Client: The target is the 16S rRNA-processing protein RimM from Gammaproteobacteria, with this sequence: MPQLEEGDYYWKDLMGCQVVTTEGYDLGKVVDMMETGSNDVLVIKANLKDAFGIKERLVPFLDGQVIKKVDLTTRSIEVDWDPGFLTTG

The starting nanobody, numbered sequentially, is: QVQLVESGGGLVQAGGSLRLSCAASGSIAGAKGAGWYRQAPGKQRELVAAIIIGGITIYADSVKGRFTLSRDNAKNTVYLQMNSLKPEDTAVYYCNVYLRSSYWGQGTQVTVSS

In silico complex, binder last:
Amino acid sequence: MPQLEEGDYYWKDLMGCQVVTTEGYDLGKVVDMMETGSNDVLVIKANLKDAFGIKERLVPFLDGQVIKKVDLTTRSIEVDWDPGFLTTG
Amino acid sequence: QVQLVESGGGLVQAGGSLRLSCAASGSIAGAKGAGWYRQAPGKQRELVAAIIIGGITIYADSVKGRFTLSRDNAKNTVYLQMNSLKPEDTAVYYCNVYLRSSYWGQGTQVTVSS
Repeated sequence: MPQLEEGDYYWKDLMGCQVVTTEGYDLGKVVDMMETGSNDVLVIKANLKDAFGIKERLVPFLDGQVIKKVDLTTRSIEVDWDPGFLTTG
Repeated sequence: QVQLVESGGGLVQAGGSLRLSCAASGSIAGAKGAGWYRQAPGKQRELVAAIIIGGITIYADSVKGRFTLSRDNAKNTVYLQMNSLKPEDTAVYYCNVYLRSSYWGQGTQVTVSS
């Protein structure tokens, strides 16, 4: 990432990014970040026709484990995440 | 393949407590999530509580403040402490562990009598 001098600067760069899984599923767009005691969490507004009926997803911002690529040129984030996690089974 | 075995269910009077355990047959280190779902007769399975990698814990609104999810990594076990139980908590409770894919237990019955 480019130089980050303040804690919320990186946060502003992530807003509005499209989030896509490593398997190609479009999870939606970043609309907020949640702070936790450990790591920040992306709040993702799902597309209206989401295949799992989900309106909002919470995906932890864990570089390498969950976040696989952040591309600010294309405004996209690639994540290793099951799009059906936390839905009815 | 990981096998999950739930235990700790049973019959309890309203206001009582139960502790559910989910023992995994293999390591659940590195799981992206783990938790509990429940299904009452004639209803869809619903999330009860889950811990997501990175430390966030999510509870259904109906159980918030009464149920506590915890995990013992050394024992590869996930726990659900259920306090102040109500008849509407009656359901089959299922353990779920999300590793590379989701694994489910066979379920344990919880029945709360009035």

Consultant: All structures and effects here come from computation rather than experiment.

Client: Do Tyr98Arg and Ser102Asn leave binding intact?

Consultant: No, they are predicted to impair it. In CDR3, Tyr98 lies against the target's Asp82 and Phe85 and hydrogen-bonds to the Asp82 backbone, while Ser102 only grazes Asp82. The variant has no reliable pose. Arginine might seem suited to an aspartate, but losing the aromatic ring may matter more.

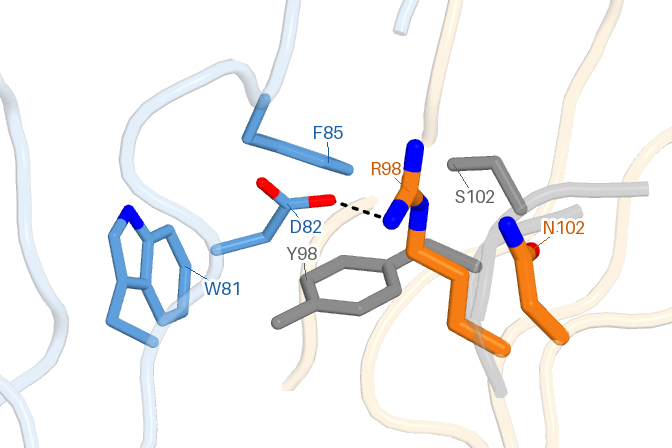
Tyr98Arg and Ser102Asn, with old side chains in gray, new ones in orange, and target Trp81, Asp82 and Phe85 in blue. These views use one predicted model apiece and draw its polar contacts as dashes; the text counts only contacts that most of the models share.

Client: So if I introduce Ile52Met and Ile56Trp, does binding go down?

Consultant: No, predicted binding goes up, making this the baseline. In CDR2, Met52 keeps isoleucine's contacts with the target's Trp81 and Phe85 but gives up Pro60 and Leu86. Trp56 retains target Thr36 and Val41 and adds Met34 and Pro60. Broader coverage of that largely nonpolar patch may help, though neither substitution is isolated.

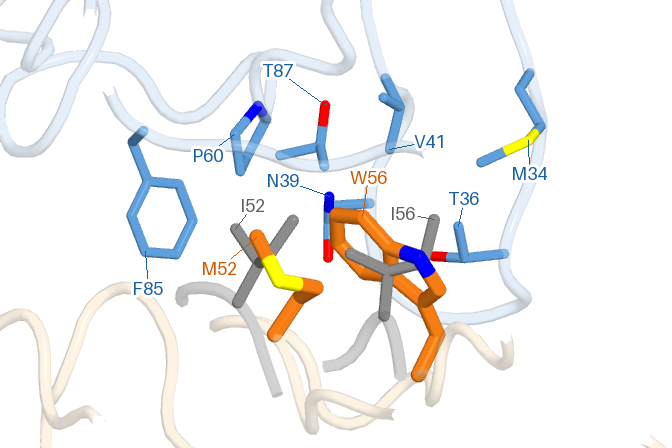
Ile56Trp and Ile52Met, with target Met34, Thr36, Val41, Pro60 and Phe85.

Client: Comment on whether Gly54Tyr with Asn96Pro favours or disfavours binding.

Consultant: The pair strongly disfavours predicted binding. The backbone of CDR2's Gly54 hydrogen-bonds to target Ser38, and CDR3's Asn96 brushes target Phe85. No dependable pose remains. Tyrosine may crowd the loop, and proline, lacking a backbone NH, may disturb the start of CDR3.

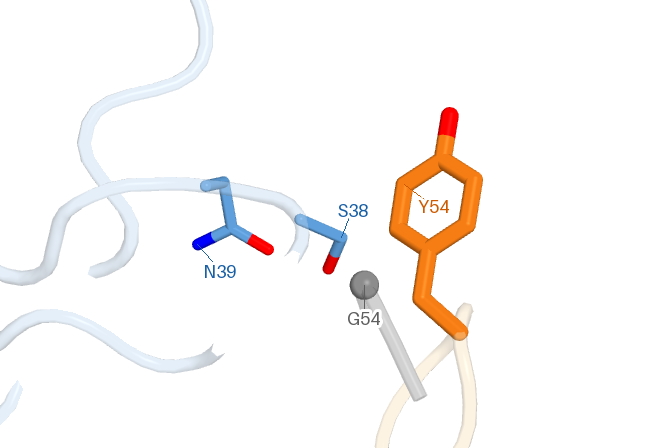
Gly54Tyr laid onto the baseline pose, beside target Ser38 and Asn39.

Client: Could Lys32Gly and Tyr98Phe weaken the interaction?

Consultant: Yes, they likely weaken it greatly, and the pose becomes uncertain. Lys32, in CDR1, forms a salt bridge and a hydrogen bond with target Asp80 and leans on Trp81; glycine has no side chain for this. Phenylalanine keeps Tyr98's ring but lacks the hydroxyl that presumably bonds to the target's Asp82 backbone. Either loss could be responsible.

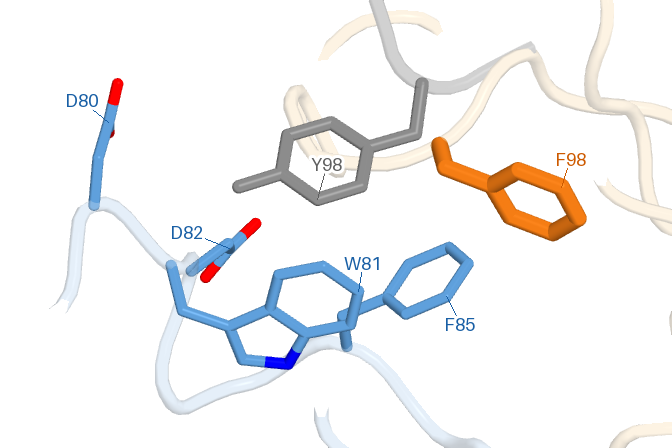
Tyr98Phe laid onto the baseline pose, with target Asp80, Trp81, Asp82 and Phe85.

Client: Do Met52Ile and Trp56Leu leave binding intact?

Consultant: No, predicted binding suffers, with no trustworthy pose. Met52 meets the target's Trp81 and Phe85, while Trp56 spans Met34, Thr36, Val41 and Pro60. This variant is simply the starting nanobody with leucine for isoleucine at 56, which suggests that shape matters there as well as hydrophobicity.

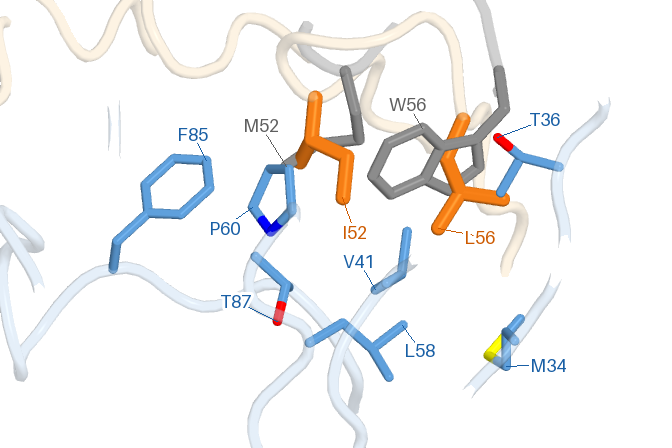
Trp56Leu and Met52Ile, with target Met34, Thr36, Val41, Pro60 and Phe85.

Client: If I introduce Met52Val and Ser102Leu, does binding go down?

Consultant: No, it is predicted to rise, and this becomes the baseline. Val52 trades the target's Trp81 and Phe85 for Pro60 and Leu86. Where Ser102 hardly reaches the target, Leu102 rests against Asp82, Gly84 and Phe85, and the binder's Asn96 also settles against Phe85. Covering that aromatic ring plausibly helps, but valine may share the credit.

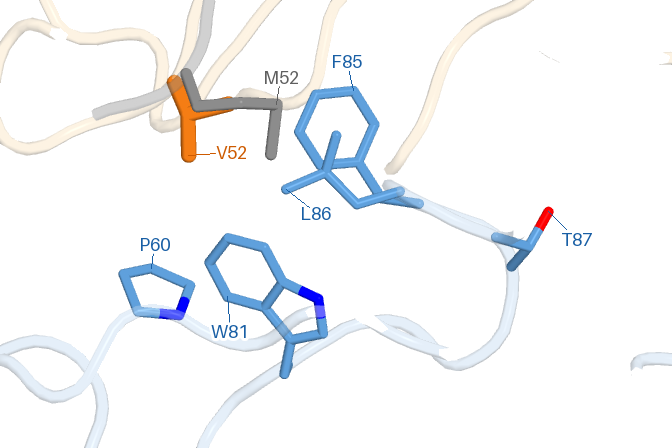
Met52Val, with target Pro60, Trp81, Phe85 and Leu86.

Client: Do Ala29Ser and Trp56Ile favour or disfavour binding?

Consultant: They strongly favour predicted binding and give the new baseline. Position 29, in CDR1, has no stable target contact either way. Ile56 keeps the target's Thr36 and Val41, releases Leu86, and gains Asn39 and Pro60. Backbone hydrogen bonds appear from the binder's Gly54 to target Asn39 and from framework Arg45 to target Gly89. The smaller side chain may let CDR2 seat better, though Ser29 could act indirectly.

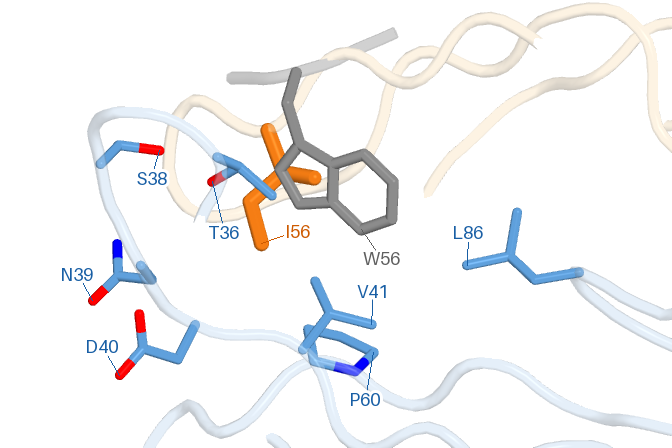
Trp56Ile, with target Thr36, Asn39, Val41, Pro60 and Leu86.

Client: Could Lys32Leu and Gly33Tyr weaken the interaction?

Consultant: Yes, a severe weakening is expected, without a reliable pose. In this baseline, Lys32 only skims target Asp80, and Gly33 skims Phe85. Such light contacts explain little, but leucine removes a positive charge near an acid, and tyrosine may not fit where glycine sits.

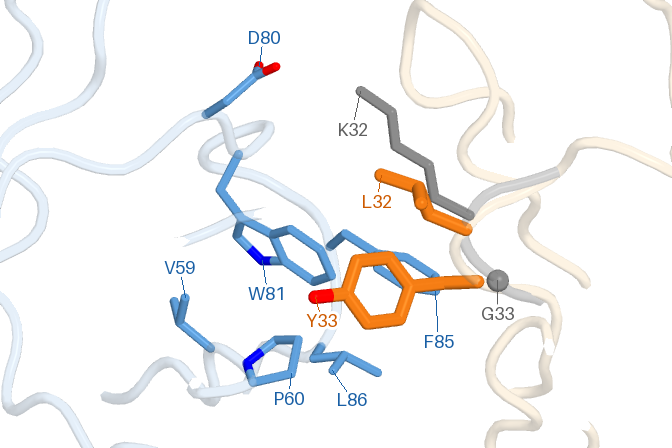
Gly33Tyr and Lys32Leu laid onto the baseline pose, with target Asp80, Trp81 and Phe85.

Client: Does binding survive Ala50Leu and Leu102Arg intact?

Consultant: No, it is badly impaired in the prediction, and the pose is unresolved. CDR2's Ala50 just reaches target Leu86, so leucine could crowd it. Arginine puts a charge where Leu102 covers the target's Asp82, Gly84 and Phe85, a surface that may prefer nonpolar contact despite its aspartate.

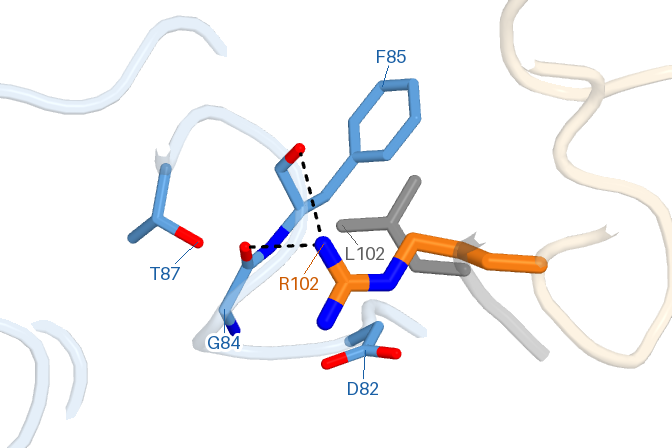
Leu102Arg, with target Asp82, Gly84 and Phe85.

Client: With Val52Thr and Gly54Pro, does binding go down?

Consultant: Yes, predicted binding drops sharply, leaving no credible pose. Threonine resembles Val52 in shape but brings a hydroxyl to a nonpolar contact with target Leu86. Proline restricts the backbone that Gly54 uses to hydrogen-bond with target Ser38 and Asn39. Both are plausible liabilities.

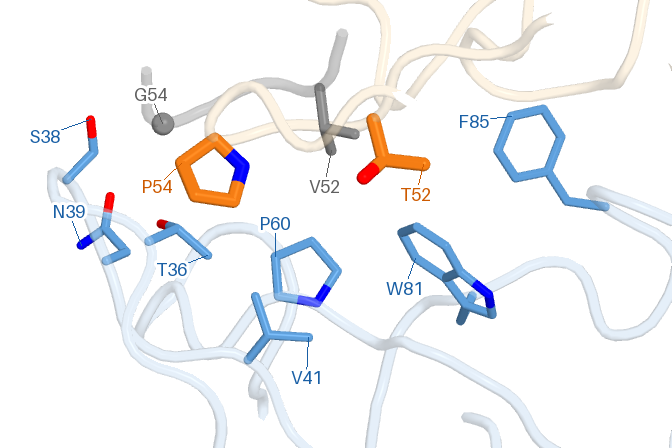
Gly54Pro and Val52Thr, with target Ser38, Asn39, Pro60 and Phe85.

Client: Comment on whether Gly33Ser with Gly54Ala favours binding.

Consultant: It heavily disfavours computed binding, and no pose is convincing. Gly33 lies at the edge of target Phe85, and Gly54 bonds to target Ser38 and Asn39. These additions are tiny, so at least one site may need glycine's lack of bulk or its unusual backbone angles.

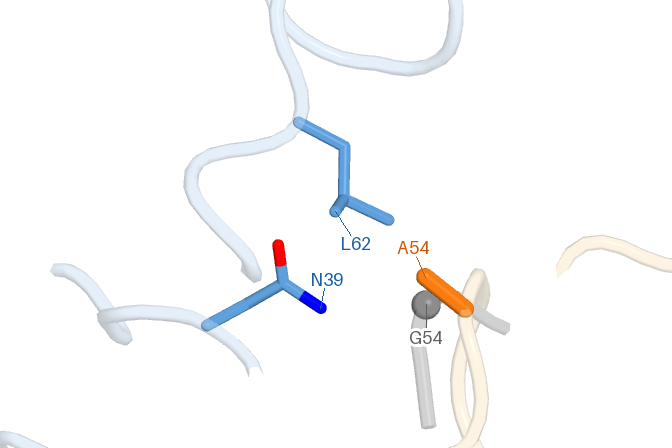
Gly54Ala, with target Asn39 and Leu62.

Client: Could Ala50Gly and Gly55Arg weaken the interaction?

Consultant: Yes, they likely weaken it greatly. Gly50 still grazes target Leu86. In CDR2, Arg55 replaces glycine's backbone hydrogen bond to target Ser38 with contact against Thr36 and a bond to its backbone. The pose shifts, separating the binder's Gln44 and Arg45 from target Gly89, and Val52 from target Leu86. The local gain apparently fails to repay those losses.

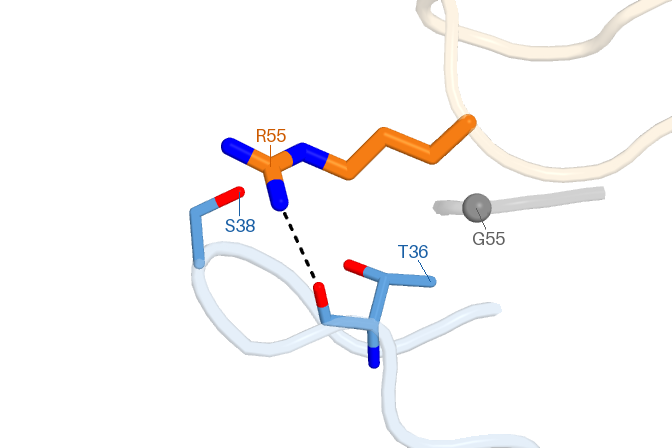
Gly55Arg with the old binder laid onto the new pose, beside target Thr36 and Ser38.

Client: Do Gly55Gln and Tyr98Trp leave binding intact?

Consultant: No, they are predicted to impair it. Gln55 finds no lasting contact, and the binder's backbone bonds from positions 54 and 55 to target Ser38 and Asn39 disappear. Trp98 still lies against the target's Trp81, Asp82 and Phe85 but loses the bond to the Asp82 backbone. Preserving aromatic contact seems insufficient when these hydrogen bonds go.

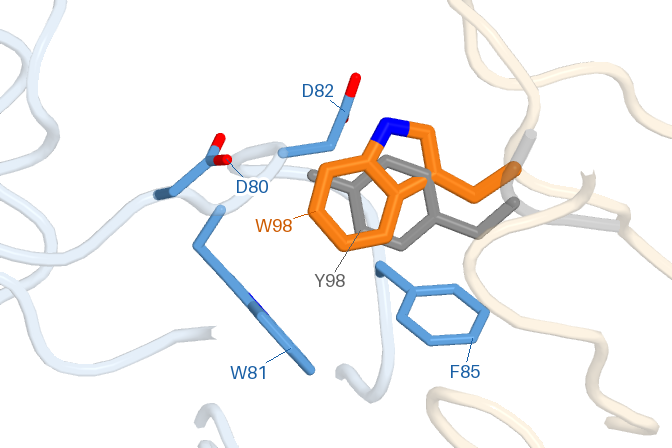
Tyr98Trp, with target Trp81, Asp82 and Phe85.

Client: If I introduce Ile53Pro and Ile56Thr, does binding go down?

Consultant: Yes, it falls steeply in the prediction. In CDR2, Pro53 keeps target Leu62 and adds Pro60, Val66 and Trp81. Thr56 keeps target Thr36 and hydrogen-bonds to Ser38 and Asn39, but abandons Val41 and Pro60. The binder's Gly54 and Arg45 also lose their backbone bonds to the target. The new contacts may come at the expense of better ones.

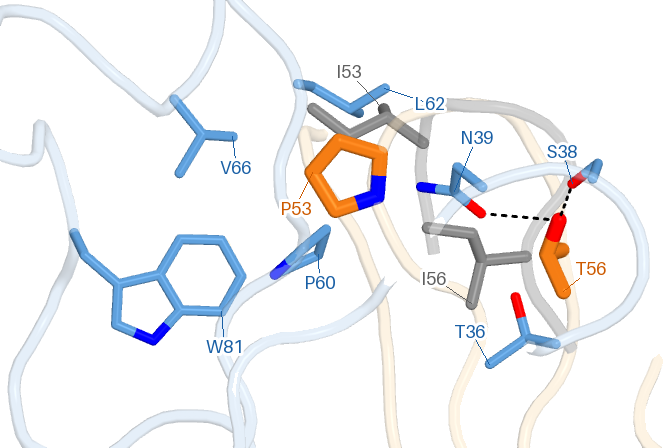
Ile56Thr and Ile53Pro, with target Thr36, Ser38, Asn39, Pro60, Leu62, Val66 and Trp81.

Client: Is binding favoured or disfavoured by Ile56Leu and Leu102Ser?

Consultant: The prediction is strongly unfavourable, with no dependable pose. Ile56 fits against the target's Thr36, Asn39, Val41 and Pro60, and leucine branches differently. Serine is probably too small to replace Leu102 over target Asp82, Gly84 and Phe85. Earlier baselines hold a pose with Ser102, so suspicion again falls partly on Leu56.

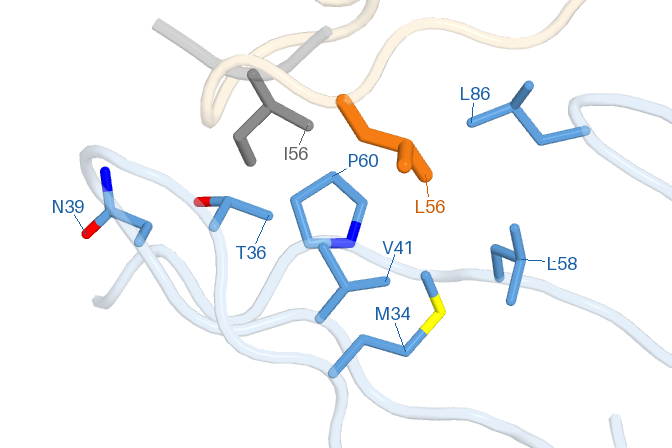
Ile56Leu, with target Thr36, Asn39, Val41 and Pro60.

Client: Could Gly33Val and Gly54Ile weaken the interaction?

Consultant: Yes, a large loss is expected, and the pose is uncertain. Gly33 borders target Phe85, while Gly54 bonds to target Ser38 and Asn39. Beta-branched residues tolerate glycine's backbone angles especially poorly, which fits the other variants at these sites, though the two effects cannot be separated.

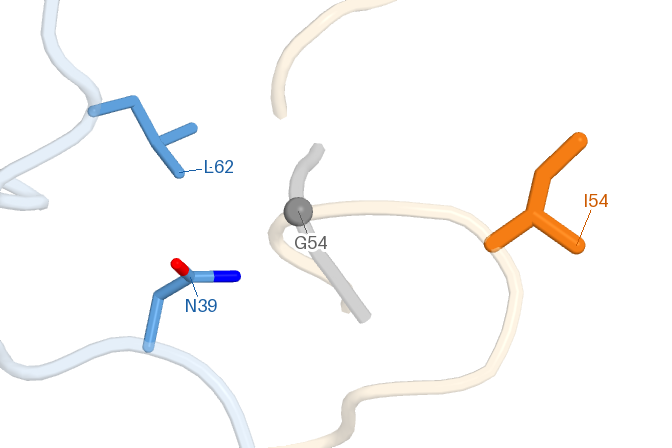
Gly54Ile laid onto the baseline pose, with target Asn39 and Leu62.

Client: Do Ala34Trp and Ile58Trp leave binding intact?

Consultant: No, modelled binding is greatly impaired. CDR1's Trp34 only brushes target Phe85, as alanine does. CDR2's Trp58 keeps target Leu58 and adds Met34, but the binder's Gly55 loses its bond to target Ser38, and Ile56 leaves target Pro60. The bulk may unseat CDR2, although these changes only partly explain so large a drop.

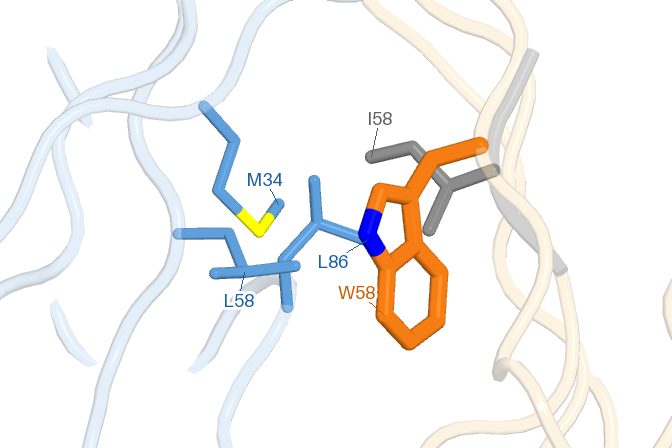
Ile58Trp, with target Met34, Leu58 and Leu86.

Client: With Val52Ala and Leu102Trp, does binding go down?

Consultant: Yes, predicted binding drops a long way, and no reliable pose emerges. Alanine may be too short to maintain Val52's contact with target Leu86, while tryptophan may be too large for Leu102's place against target Asp82, Gly84 and Phe85.

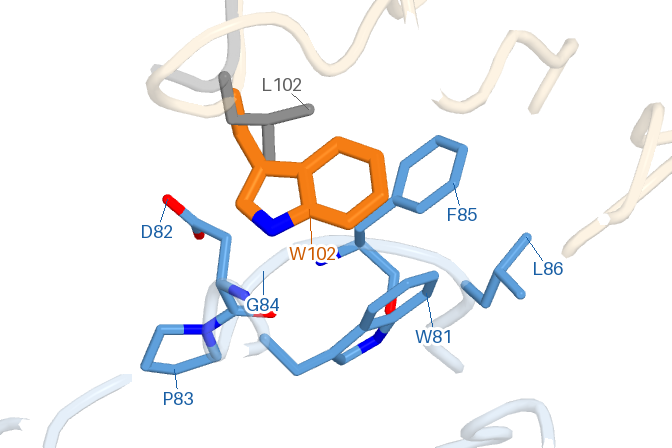
Leu102Trp laid onto the baseline pose, with target Asp82, Gly84 and Phe85.

Client: Comment on whether Gly33Asn with Gly35Tyr favours or disfavours binding.

Consultant: It strongly disfavours predicted binding, without a trustworthy pose. Both CDR1 glycines make only glancing contact with target Phe85. They may serve by leaving room for that ring, which added side chains would take away.

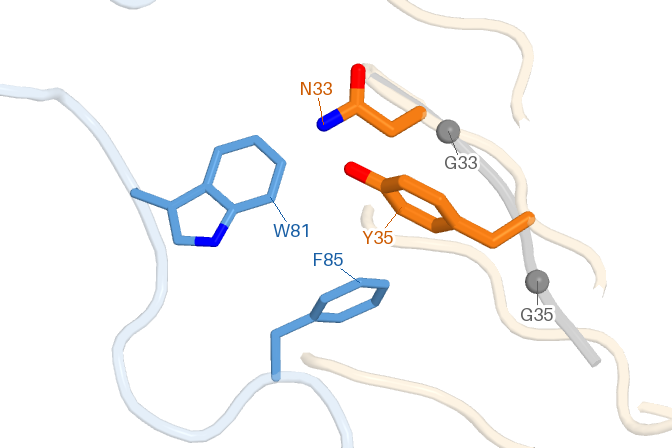
Gly35Tyr and Gly33Asn, with target Trp81 and Phe85.

Client: Which design comes out best, and what does this target want?

Consultant: The best carries Ala29Ser, Ile52Val and Ser102Leu, with position 56 back at isoleucine. It is predicted to bind far better than the start, with a confidently modelled interface. Its sequence is: QVQLVESGGGLVQAGGSLRLSCAASGSISGAKGAGWYRQAPGKQRELVAAIVIGGITIYADSVKGRFTLSRDNAKNTVYLQMNSLKPEDTAVYYCNVYLRSLYWGQGTQVTVSS

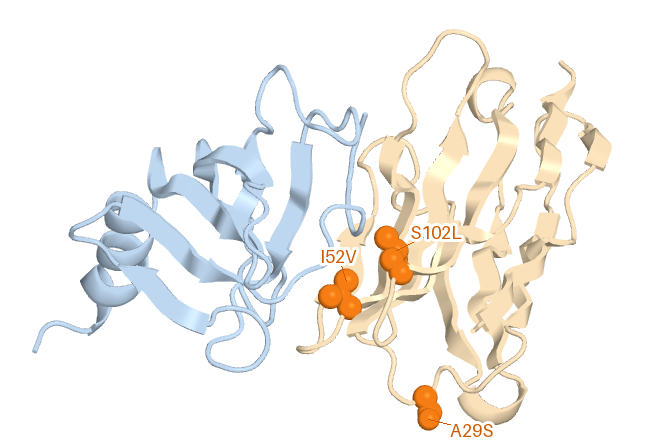
The final complex, with the target pale blue, the binder pale orange and the side chains that differ from the start as orange spheres.

Consultant: The predictions favour covering the target's stretch from Trp81 to Leu86. In CDR3, tyrosine at 98 supplies both a ring and a hydrogen bond to the target's Asp82 backbone, while leucine at 102 and Asn96 flank target Phe85. Target Leu86 meets the binder's Val52 and Leu47 and hydrogen-bonds through its backbone to Tyr37. Framework Gln44 and Arg45 hold the target's tail around Gly89.

In CDR2, they favour a medium-sized nonpolar residue at 52, and isoleucines at 53, 56 and 58, facing target Leu62, the Val41 and Pro60 patch, and Leu58 respectively. Glycines at binder positions 54 and 55 provide backbone bonds to the target's Ser38 and Asn39 loop.

They argue against adding side chains at binder positions 33, 35, 54 and 55, adding bulk at 34, 50 or 58, placing leucine or threonine at 56, replacing Lys32 or Tyr98, and putting a charge or a large ring at 102. Because the substitutions come in pairs, each individual preference remains an inference.